Student: How does the starting minibinder sit on its target, a catechol 2,3-dioxygenase-like lactoylglutathione lyase family enzyme from Actinomycetes?

Target: MSRLQLALNVADIDAAVEFYSTLFDTEPAKRRPGYANFAVDNPPLKLVLFENPEATGTLNHLGVERESMEEVEAQANRLEAAGLTLETEGDVVCCYARQDKHWITGPDGQRWENYVVLADAGAELEGRTTADLAVEPVGPTGACCAN

Starting binder: GSKAEKIALKLLDLAEKKKNENAIFLMLILIAAISGDLPPDSEAYKRFEKKADEAEKKYAKDKKNPNITGFKALYSIFKSLR

Here is the predicted structure of the unmutated complex.
């Protein structure tokens, strides 16, 4: 099931986790210094919290959590065919490495993250080793895309 | 569920009393994201929809405040699903 993502800037991650755990009656799915997220089931919601005291009370971004890398790739291809410019994240991105996220900026400047959590996509990758994926860090001078 | 929606509506009322614009839109965003469980003919849903429709119209051309642009984007999607 795809989940809408809400990413919020909060002043104090510990206080925010306490509040949202109470509001949604659930524990965070992931928690790190200055960061937490919740995977709420009903309704489906991915709530992401960034500790950012200078931007407290603002929306950081929107997004959609997809179920597989195939879905992320399909949406990226569709949006590009429709003429939208996508942004990707990562130190090195190449045609041998599948993208787990991309960004779209809406007409009013609203940022949307379309992504998959690789742990949730793990069943699609579990039969594959690091060698099967054959993803090497290749700089701009490498032969990443066989063009 | 409906418990989170009721709490969020109460927090919206509080933000309005304090005239805290960012908090108002953050609560509108949150309610829109989770309001799929509110019955469409409930007083809570009708009150939310009235406030959301008014805000969408009043701020139709705002492109600077991420809470307002985020609210407009999200509400447009969830309005189309109802």
């Amino acid at each position: 099931m795809s989940r809408l993502q809400l990413a919020l800037n909060v002043a104090d991650i510990d206080a925010a986790v306490e509040f949202y755990s109470t509001l949604f009656d659930t524990e965070p799915a992931k928690r790190r210094p200055g960061y937490a997220n919740f995977a709420v089931d009903n309704p489906p919601l991915k709530l992401v919290l960034f500790e950012n005291p200078e931007a407290t009370g603002t929306l950081n971004h929107l997004g959609v959590e997809r179920e597989s890398m195939e879905e992320v790739e399909a949406q990226a291809n569709r949006l590009e065919a429709a003429g939208l410019t996508l942004e990707t994240e990562g130190d090195v991105v190449c045609c041998y490495a599948r993208q787990d996220k991309h960004w779209i900026t809406g007409p009013d400047g609203q940022r949307w993250e379309n992504y998959v959590v690789l742990a949730d996509a793990g069943a699609e990758l579990e039969g594959r080793t690091t060698a099967d994926l054959a993803v090497e860090p290749v700089g701009p001078t490498g032969a990443c895309c066989a063009n | 569920g409906s418990k989170a929606e009721k709490i969020a509506l109460k927090l919206l009322d509080l933000a309005e009393k304090k005239k805290n614009e960012n908090a108002i839109f953050l609560m509108l965003i949150l309610i829109a994201a989770i309001s799929g469980d509110l019955p469409p003919d409930s007083e809570a849903y009708k009150r939310f929809e009235k406030k959301a429709d008014e805000a969408e119209k009043k701020y139709a051309k705002d492109k600077k405040n991420p809470n307002i642009t985020g609210f407009k984007a999200l509400y447009s999607i969830f309005k189309s699903l109802r």

Tutor: All structures and binding effects here are predicted rather than measured. In binder helix 1, A4, I7 and L11 lie along target F19, L23 and F24. In helix 2, L26, I29, L30 and I34 cover a largely nonpolar surface including target L6, L8, F24 and P43. Helix 4 sets L74 against target L4 and I77 against target W112, while its N67 hydrogen-bonds to the backbone of target G57 and L59. Binder K63 and K72 form salt bridges with target D108.

Student: The first round puts A73Y and L74V into binder helix 4. What happens?

Tutor: The variant is far inferior to the start by the score, and no reliable pose emerges. Binder A73 only grazes target L62 and W112, so tyrosine may not fit, while valine may fall short of target L4, which L74 reaches.

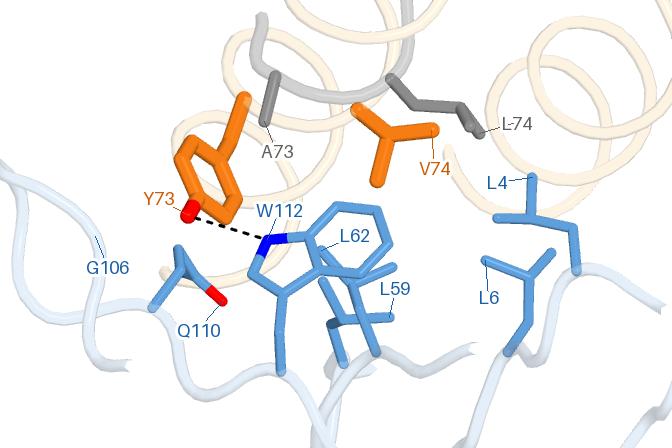
A73Y and L74V near target L4, L62 and W112, with old side chains gray, new ones orange and target residues blue. Each close-up shows one of several predicted models, with close polar atoms joined by dashes; only those that persist from model to model count as bonds in the text.

Student: What about I34E in helix 2 with K63N in a loop?

Tutor: By the score, this pair is far inferior, and its placement is uncertain. Glutamate puts a charge where binder I34 meets nonpolar target F24 and P43, and asparagine cannot keep the salt bridge to target D108. Either could be costly.

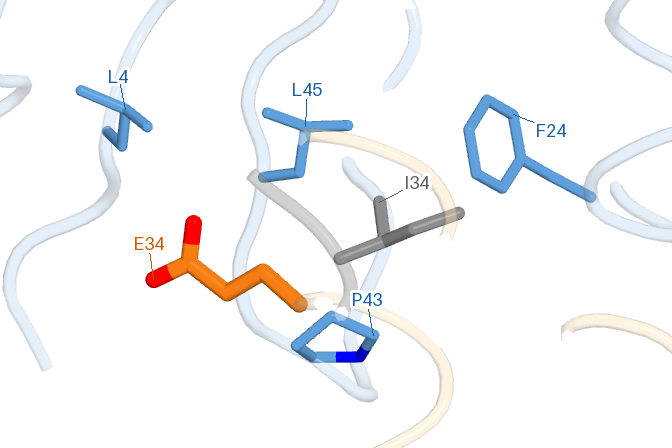
I34E laid onto the earlier pose, beside target F24, P43 and L45.

Student: And K63N with K72Y in helix 4?

Tutor: That is also far inferior by the score, with no dependable pose. Both lysines that pair with target D108 become neutral, which suggests that positive charge beside this aspartate matters.

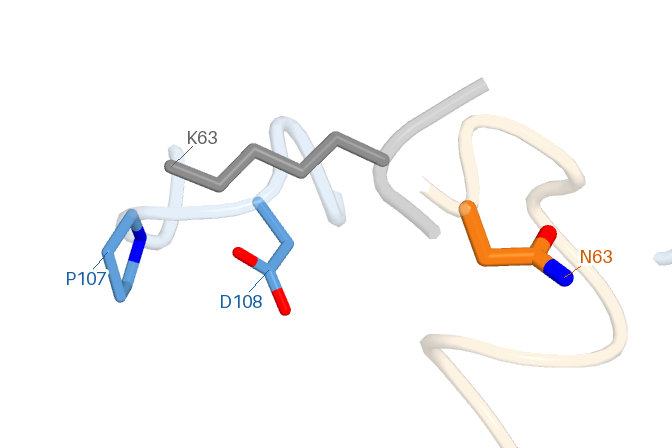
K63N laid onto the earlier pose, beside target P107 and D108.

Student: How do K3E in helix 1 and N22S in helix 2 fare?

Tutor: They come out far inferior by the score, and the binder cannot be placed with confidence. Binder K3 has no steady contact and N22 only brushes target G57 and T58, so the contacts don't explain this.

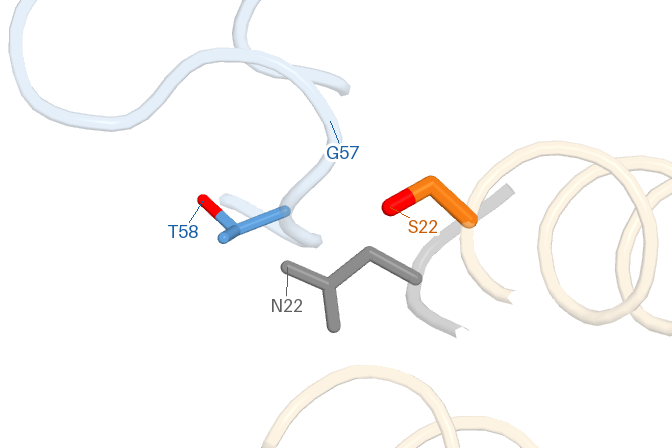
N22S beside target G57 and T58.

Student: What comes of I7Y in helix 1 and N67Q in helix 4?

Tutor: The result is far inferior by the score and lacks a trustworthy pose. Tyrosine may crowd target L23, where binder I7 rests. Glutamine keeps the amide of N67 but adds a carbon, possibly misaligning its hydrogen bonds to the target backbone.

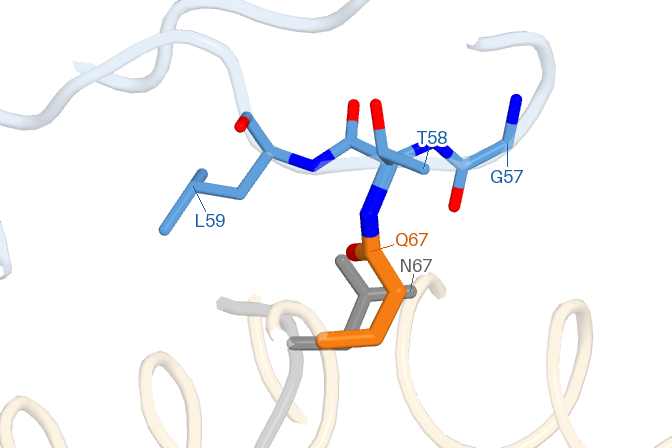
N67Q beside target G57, T58 and L59.

Student: Suppose the mutations are I7L and I34R?

Tutor: By the score that design is far inferior, with its position unresolved. Leucine changes the shape offered to target L23, and arginine brings charge toward target F24 and P43. Both charges at binder position 34 accompany large drops, hinting at a nonpolar preference, though neither comes alone.

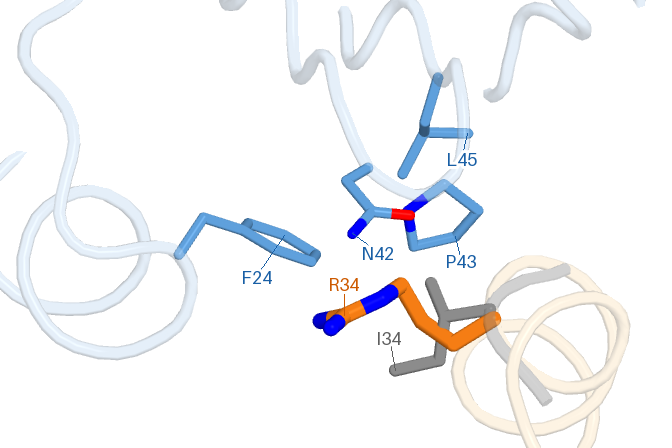
I34R laid onto the earlier pose, near target F24, P43 and L45.

Student: What do A4F in helix 1 and D62K in a loop do?

Tutor: They leave the design about level by the score, so the start remains the best design so far. Binder A4 touches target L23 and F24, whereas phenylalanine lies against target N42 and P43. Binder position 62 has no steady contact either way. Elsewhere, gains may offset losses: binder L30 picks up target Y20, for example, while binder I34 leaves target F24.

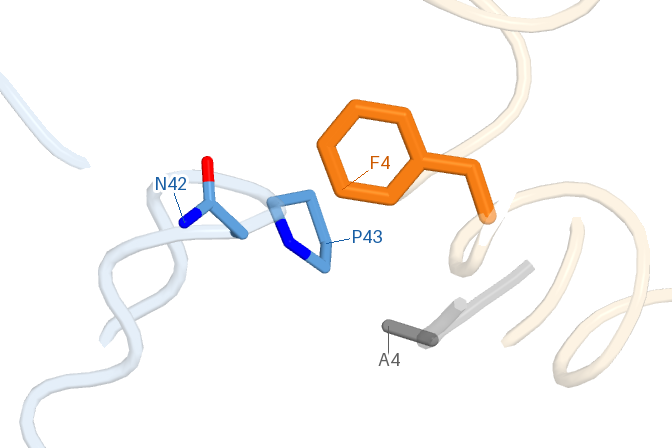
A4F beside target N42 and P43, with the old binder laid onto the new pose.

Student: How about N20D in a loop with D37Y in helix 2?

Tutor: This pair is far superior by the score and becomes the best design so far. Binder D37 hardly reaches target N42, but tyrosine rests on target P44, and aromatic rings often pack well against proline. Binder L30 gains target Y20 and binder A33 gains target L45, while binder G1 loses its backbone hydrogen bond to target N42. Binder position 20 has no steady contact before or after, so tyrosine offers the more visible explanation, but the effects aren't separated.

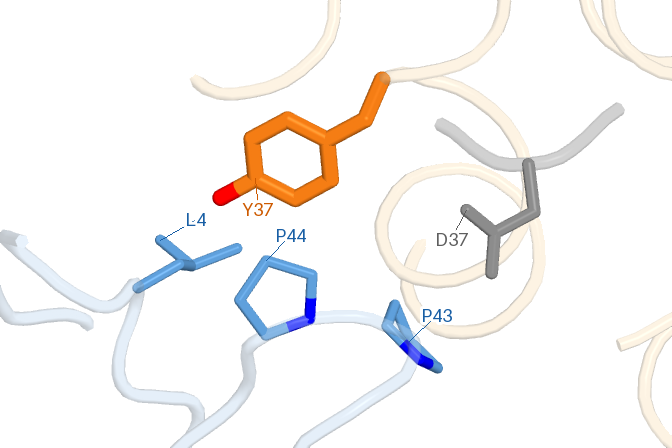
D37Y near target L4, P43 and P44, with the old binder laid onto the new pose.

Student: With those carried forward, what follows from L11F in helix 1 and L74Q in helix 4?

Tutor: The variant is far inferior by the score, without a convincing pose. Glutamine puts a polar amide where binder L74 sits against target L4 and L62, plausibly a poor match. Phenylalanine may also disturb the fit of binder position 11 against target F19.

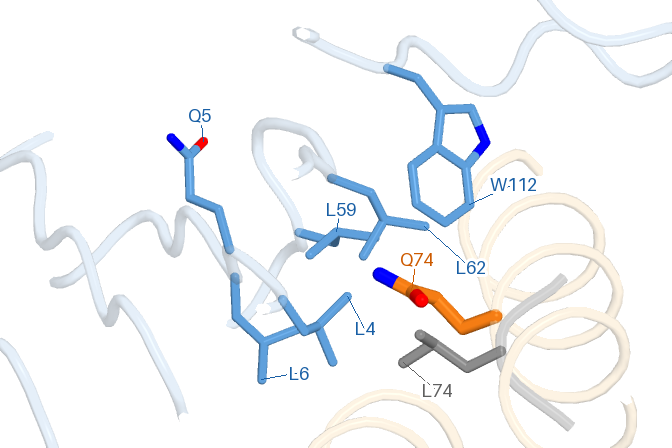
L74Q laid onto the earlier pose, near target L4, L62 and W112.

Student: And L26A with Y37N, both in helix 2?

Tutor: Together they are far inferior by the score, and no clear pose results. Both side chains shrink, probably giving up the packing of binder L26 on target L8 and G57 and of binder Y37 on target P44.

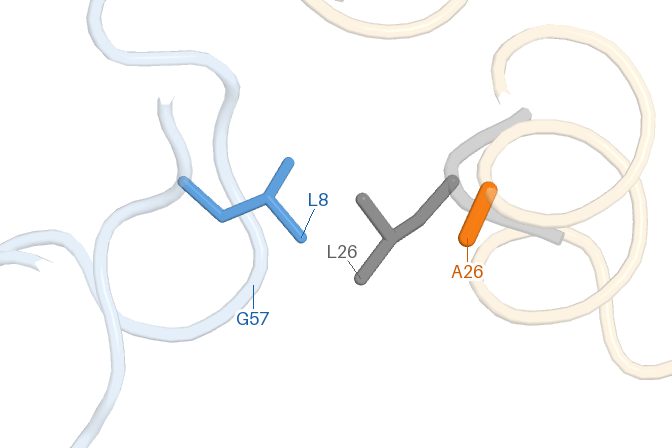
L26A beside target L8 and G57.

Student: What happens with A4I in helix 1 and I77M in helix 4?

Tutor: The design is superior by the score, so both join the best design so far. Binder position 4 moves from target L23 to N42 and P43, while flexible, nonpolar methionine keeps the contact with target W112. Binder K3 gains a hydrogen bond to the backbone of target F24, binder I7 takes over from I34 against that residue, and binder L11 trades target F19 for L23. Binder A33 loses target L45. Helix 1 may be better seated, though neither mutation earns sole credit.

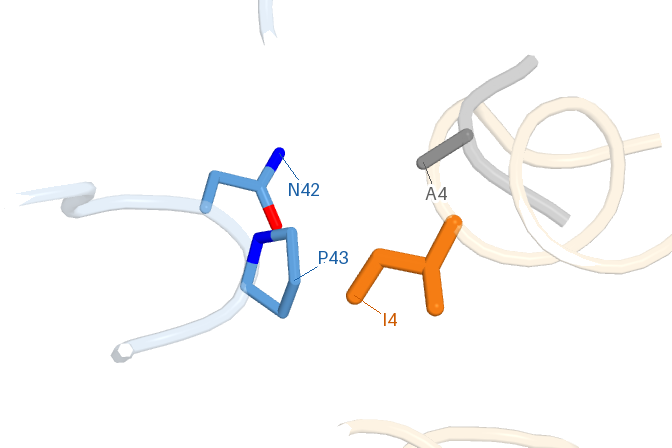
A4I beside target N42 and P43, with the old binder laid onto the new pose.

Student: From there, how do I4V and, in helix 2, L30I fare?

Tutor: By the score they are far inferior. Valine meets target L23 and F24 instead of N42 and P43, and binder K3 loses its hydrogen bond. Binder position 30 touches target Y20 either way. Much of the helix 1 rearrangement is undone, which may explain the drop.

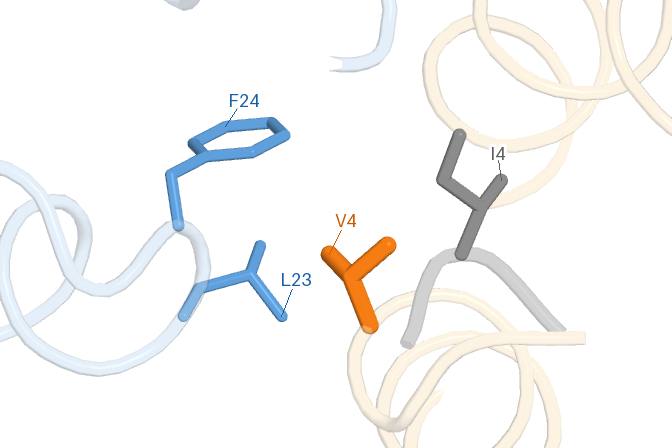
I4V beside target L23 and F24, with the old binder laid onto the new pose.

Student: What about I4E with N67E?

Tutor: That combination is far inferior by the score. Binder E4 keeps target P43 but loses N42. Binder E67 hydrogen-bonds to target T58 and L59 rather than G57 and L59. The binder's K3 hydrogen bond also goes, as does the contact of I29 with target L59. Partly burying new charges may cost more than the bonds repay.

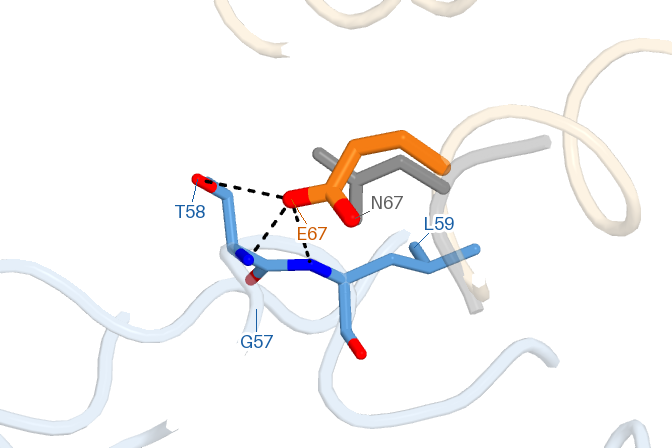
N67E beside target G57, T58 and L59.

Student: And N22H with A33V, both in helix 2?

Tutor: This round's design is far inferior by the score. Histidine only skims target G57, much like the asparagine it replaces. Valine meets target L4 and L45, where alanine meets target L6. Binder Y37 gains a hydrogen bond to the backbone of target P44, but binder K3 and I4 lose their contacts, so the added bulk may shift the binder.

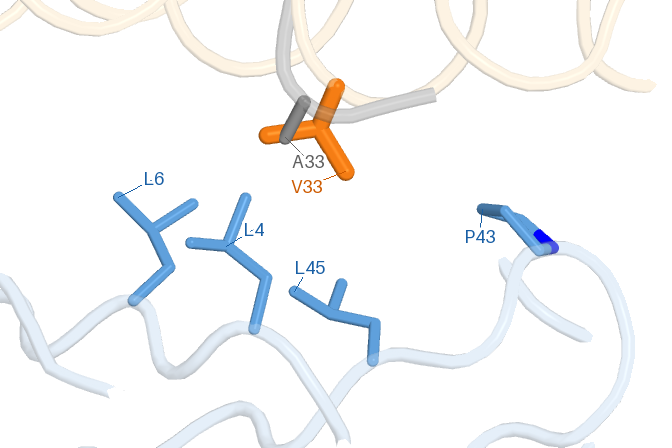
A33V among target L4, L6, P43 and L45.

Student: Where do I4L and A73L lead?

Tutor: To a design that is far inferior by the score and has no reliable placement. Leucine branches differently from isoleucine and may suit target N42 and P43 less well. At binder position 73, close to target W112, it may be too bulky, as tyrosine may be.

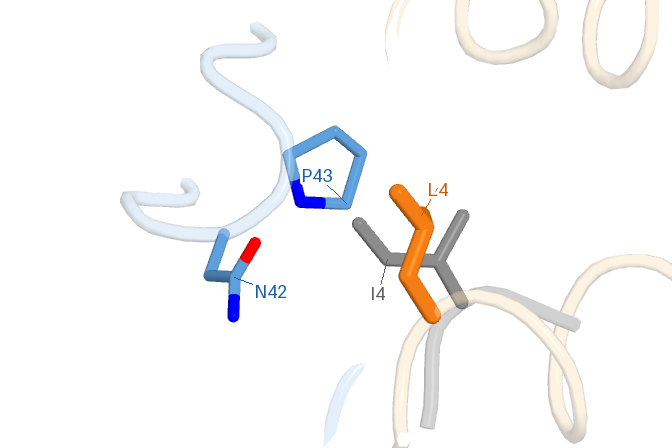
I4L beside target N42 and P43.

Student: What of N67Q with K79E, both in helix 4?

Tutor: By the score, the pair is far inferior, and the pose is uncertain. Binder K79 has no steady contact, so suspicion falls again on disturbing the bonds from binder N67 to target G57 and L59, although the charge reversal could contribute.

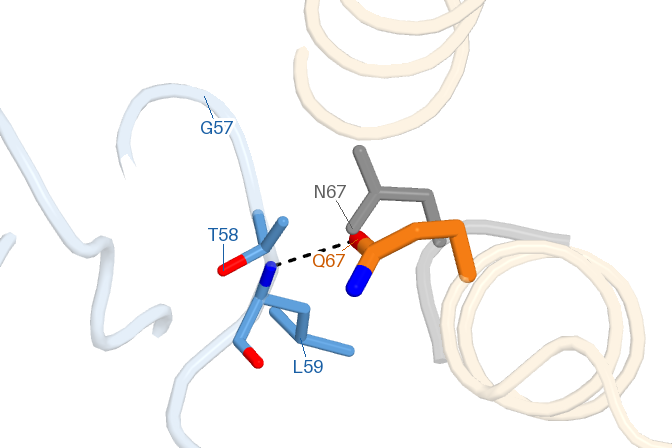
N67Q near target G57, T58 and L59.

Student: How does N22H do alongside K63R?

Tutor: It proves far inferior by the score. Arginine keeps the salt bridge to target D108, and binder position 22 still only grazes target G57. Binder K3 and I4 lose their contacts and L11 returns to target F19, but the local contacts don't explain why.

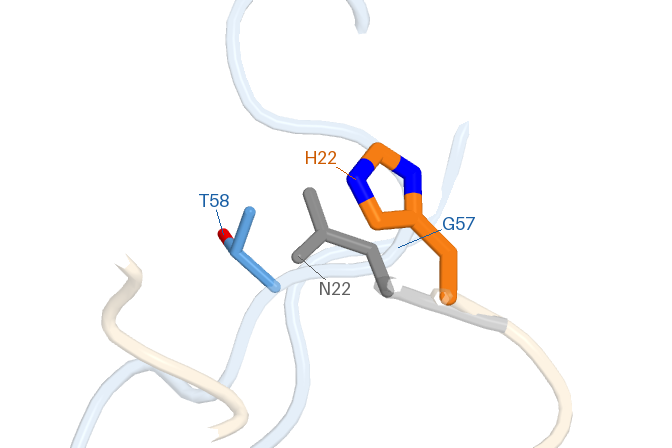
N22H beside target G57 and T58.

Student: And I29V with Y37D, both in helix 2?

Tutor: These are far inferior by the score. The shorter valine keeps target L6 but loses L59, and aspartate keeps target P43 but loses P44. Binder I4 slips to target F24 and the K3 hydrogen bond disappears. Binder M77 gains target L4, apparently too little to offset the thinner packing along helix 2.

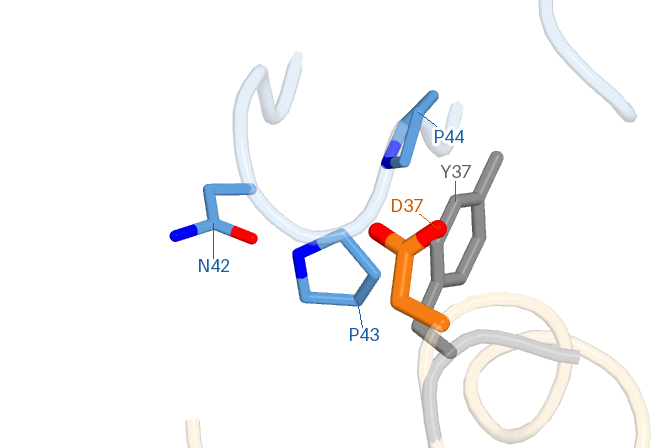
Y37D beside target N42, P43 and P44.

Student: Which design is best overall?

Tutor: The one carrying A4I, N20D, D37Y and I77M. It is far superior to the start by the score, and its interface is predicted with confidence.

Final binder: GSKIEKIALKLLDLAEKKKDENAIFLMLILIAAISGYLPPDSEAYKRFEKKADEAEKKYAKDKKNPNITGFKALYSMFKSLR

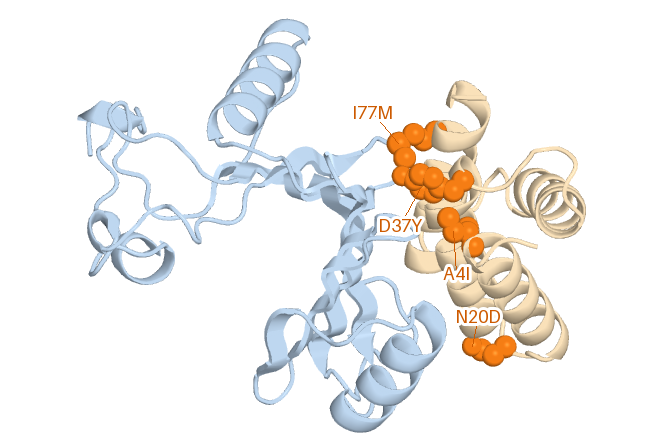
The final complex, with the target pale blue, the binder pale orange and side chains that differ from the start as orange spheres.

Student: So what does this target want from a binder?

Tutor: The predictions favor a broad, closely fitted nonpolar face. Binder I7, L11 and L14 cover target F19, L23 and F24. Binder L26, I29 and L30 cover target L6, L8, Y20 and L59, and binder L74, M77 and F78 cover target L4, L62 and W112. Against the target loop from N42 to P44, the favored design has isoleucines at binder positions 4 and 34 and tyrosine at 37.

For polar contacts, they favor the short amide of binder N67 at the backbone of target G57 and L59, binder K3 at the backbone of target F24, and lysine at binder position 63 beside target D108.

They argue against charge at binder position 34, a polar residue at 74, more bulk at 33 or 73, smaller side chains at 26, 29 or 37, and longer ones at 67. Shape seems to matter too, since even valine and leucine at position 4 accompany large drops. Because the mutations all come in pairs, each single-position preference remains an inference.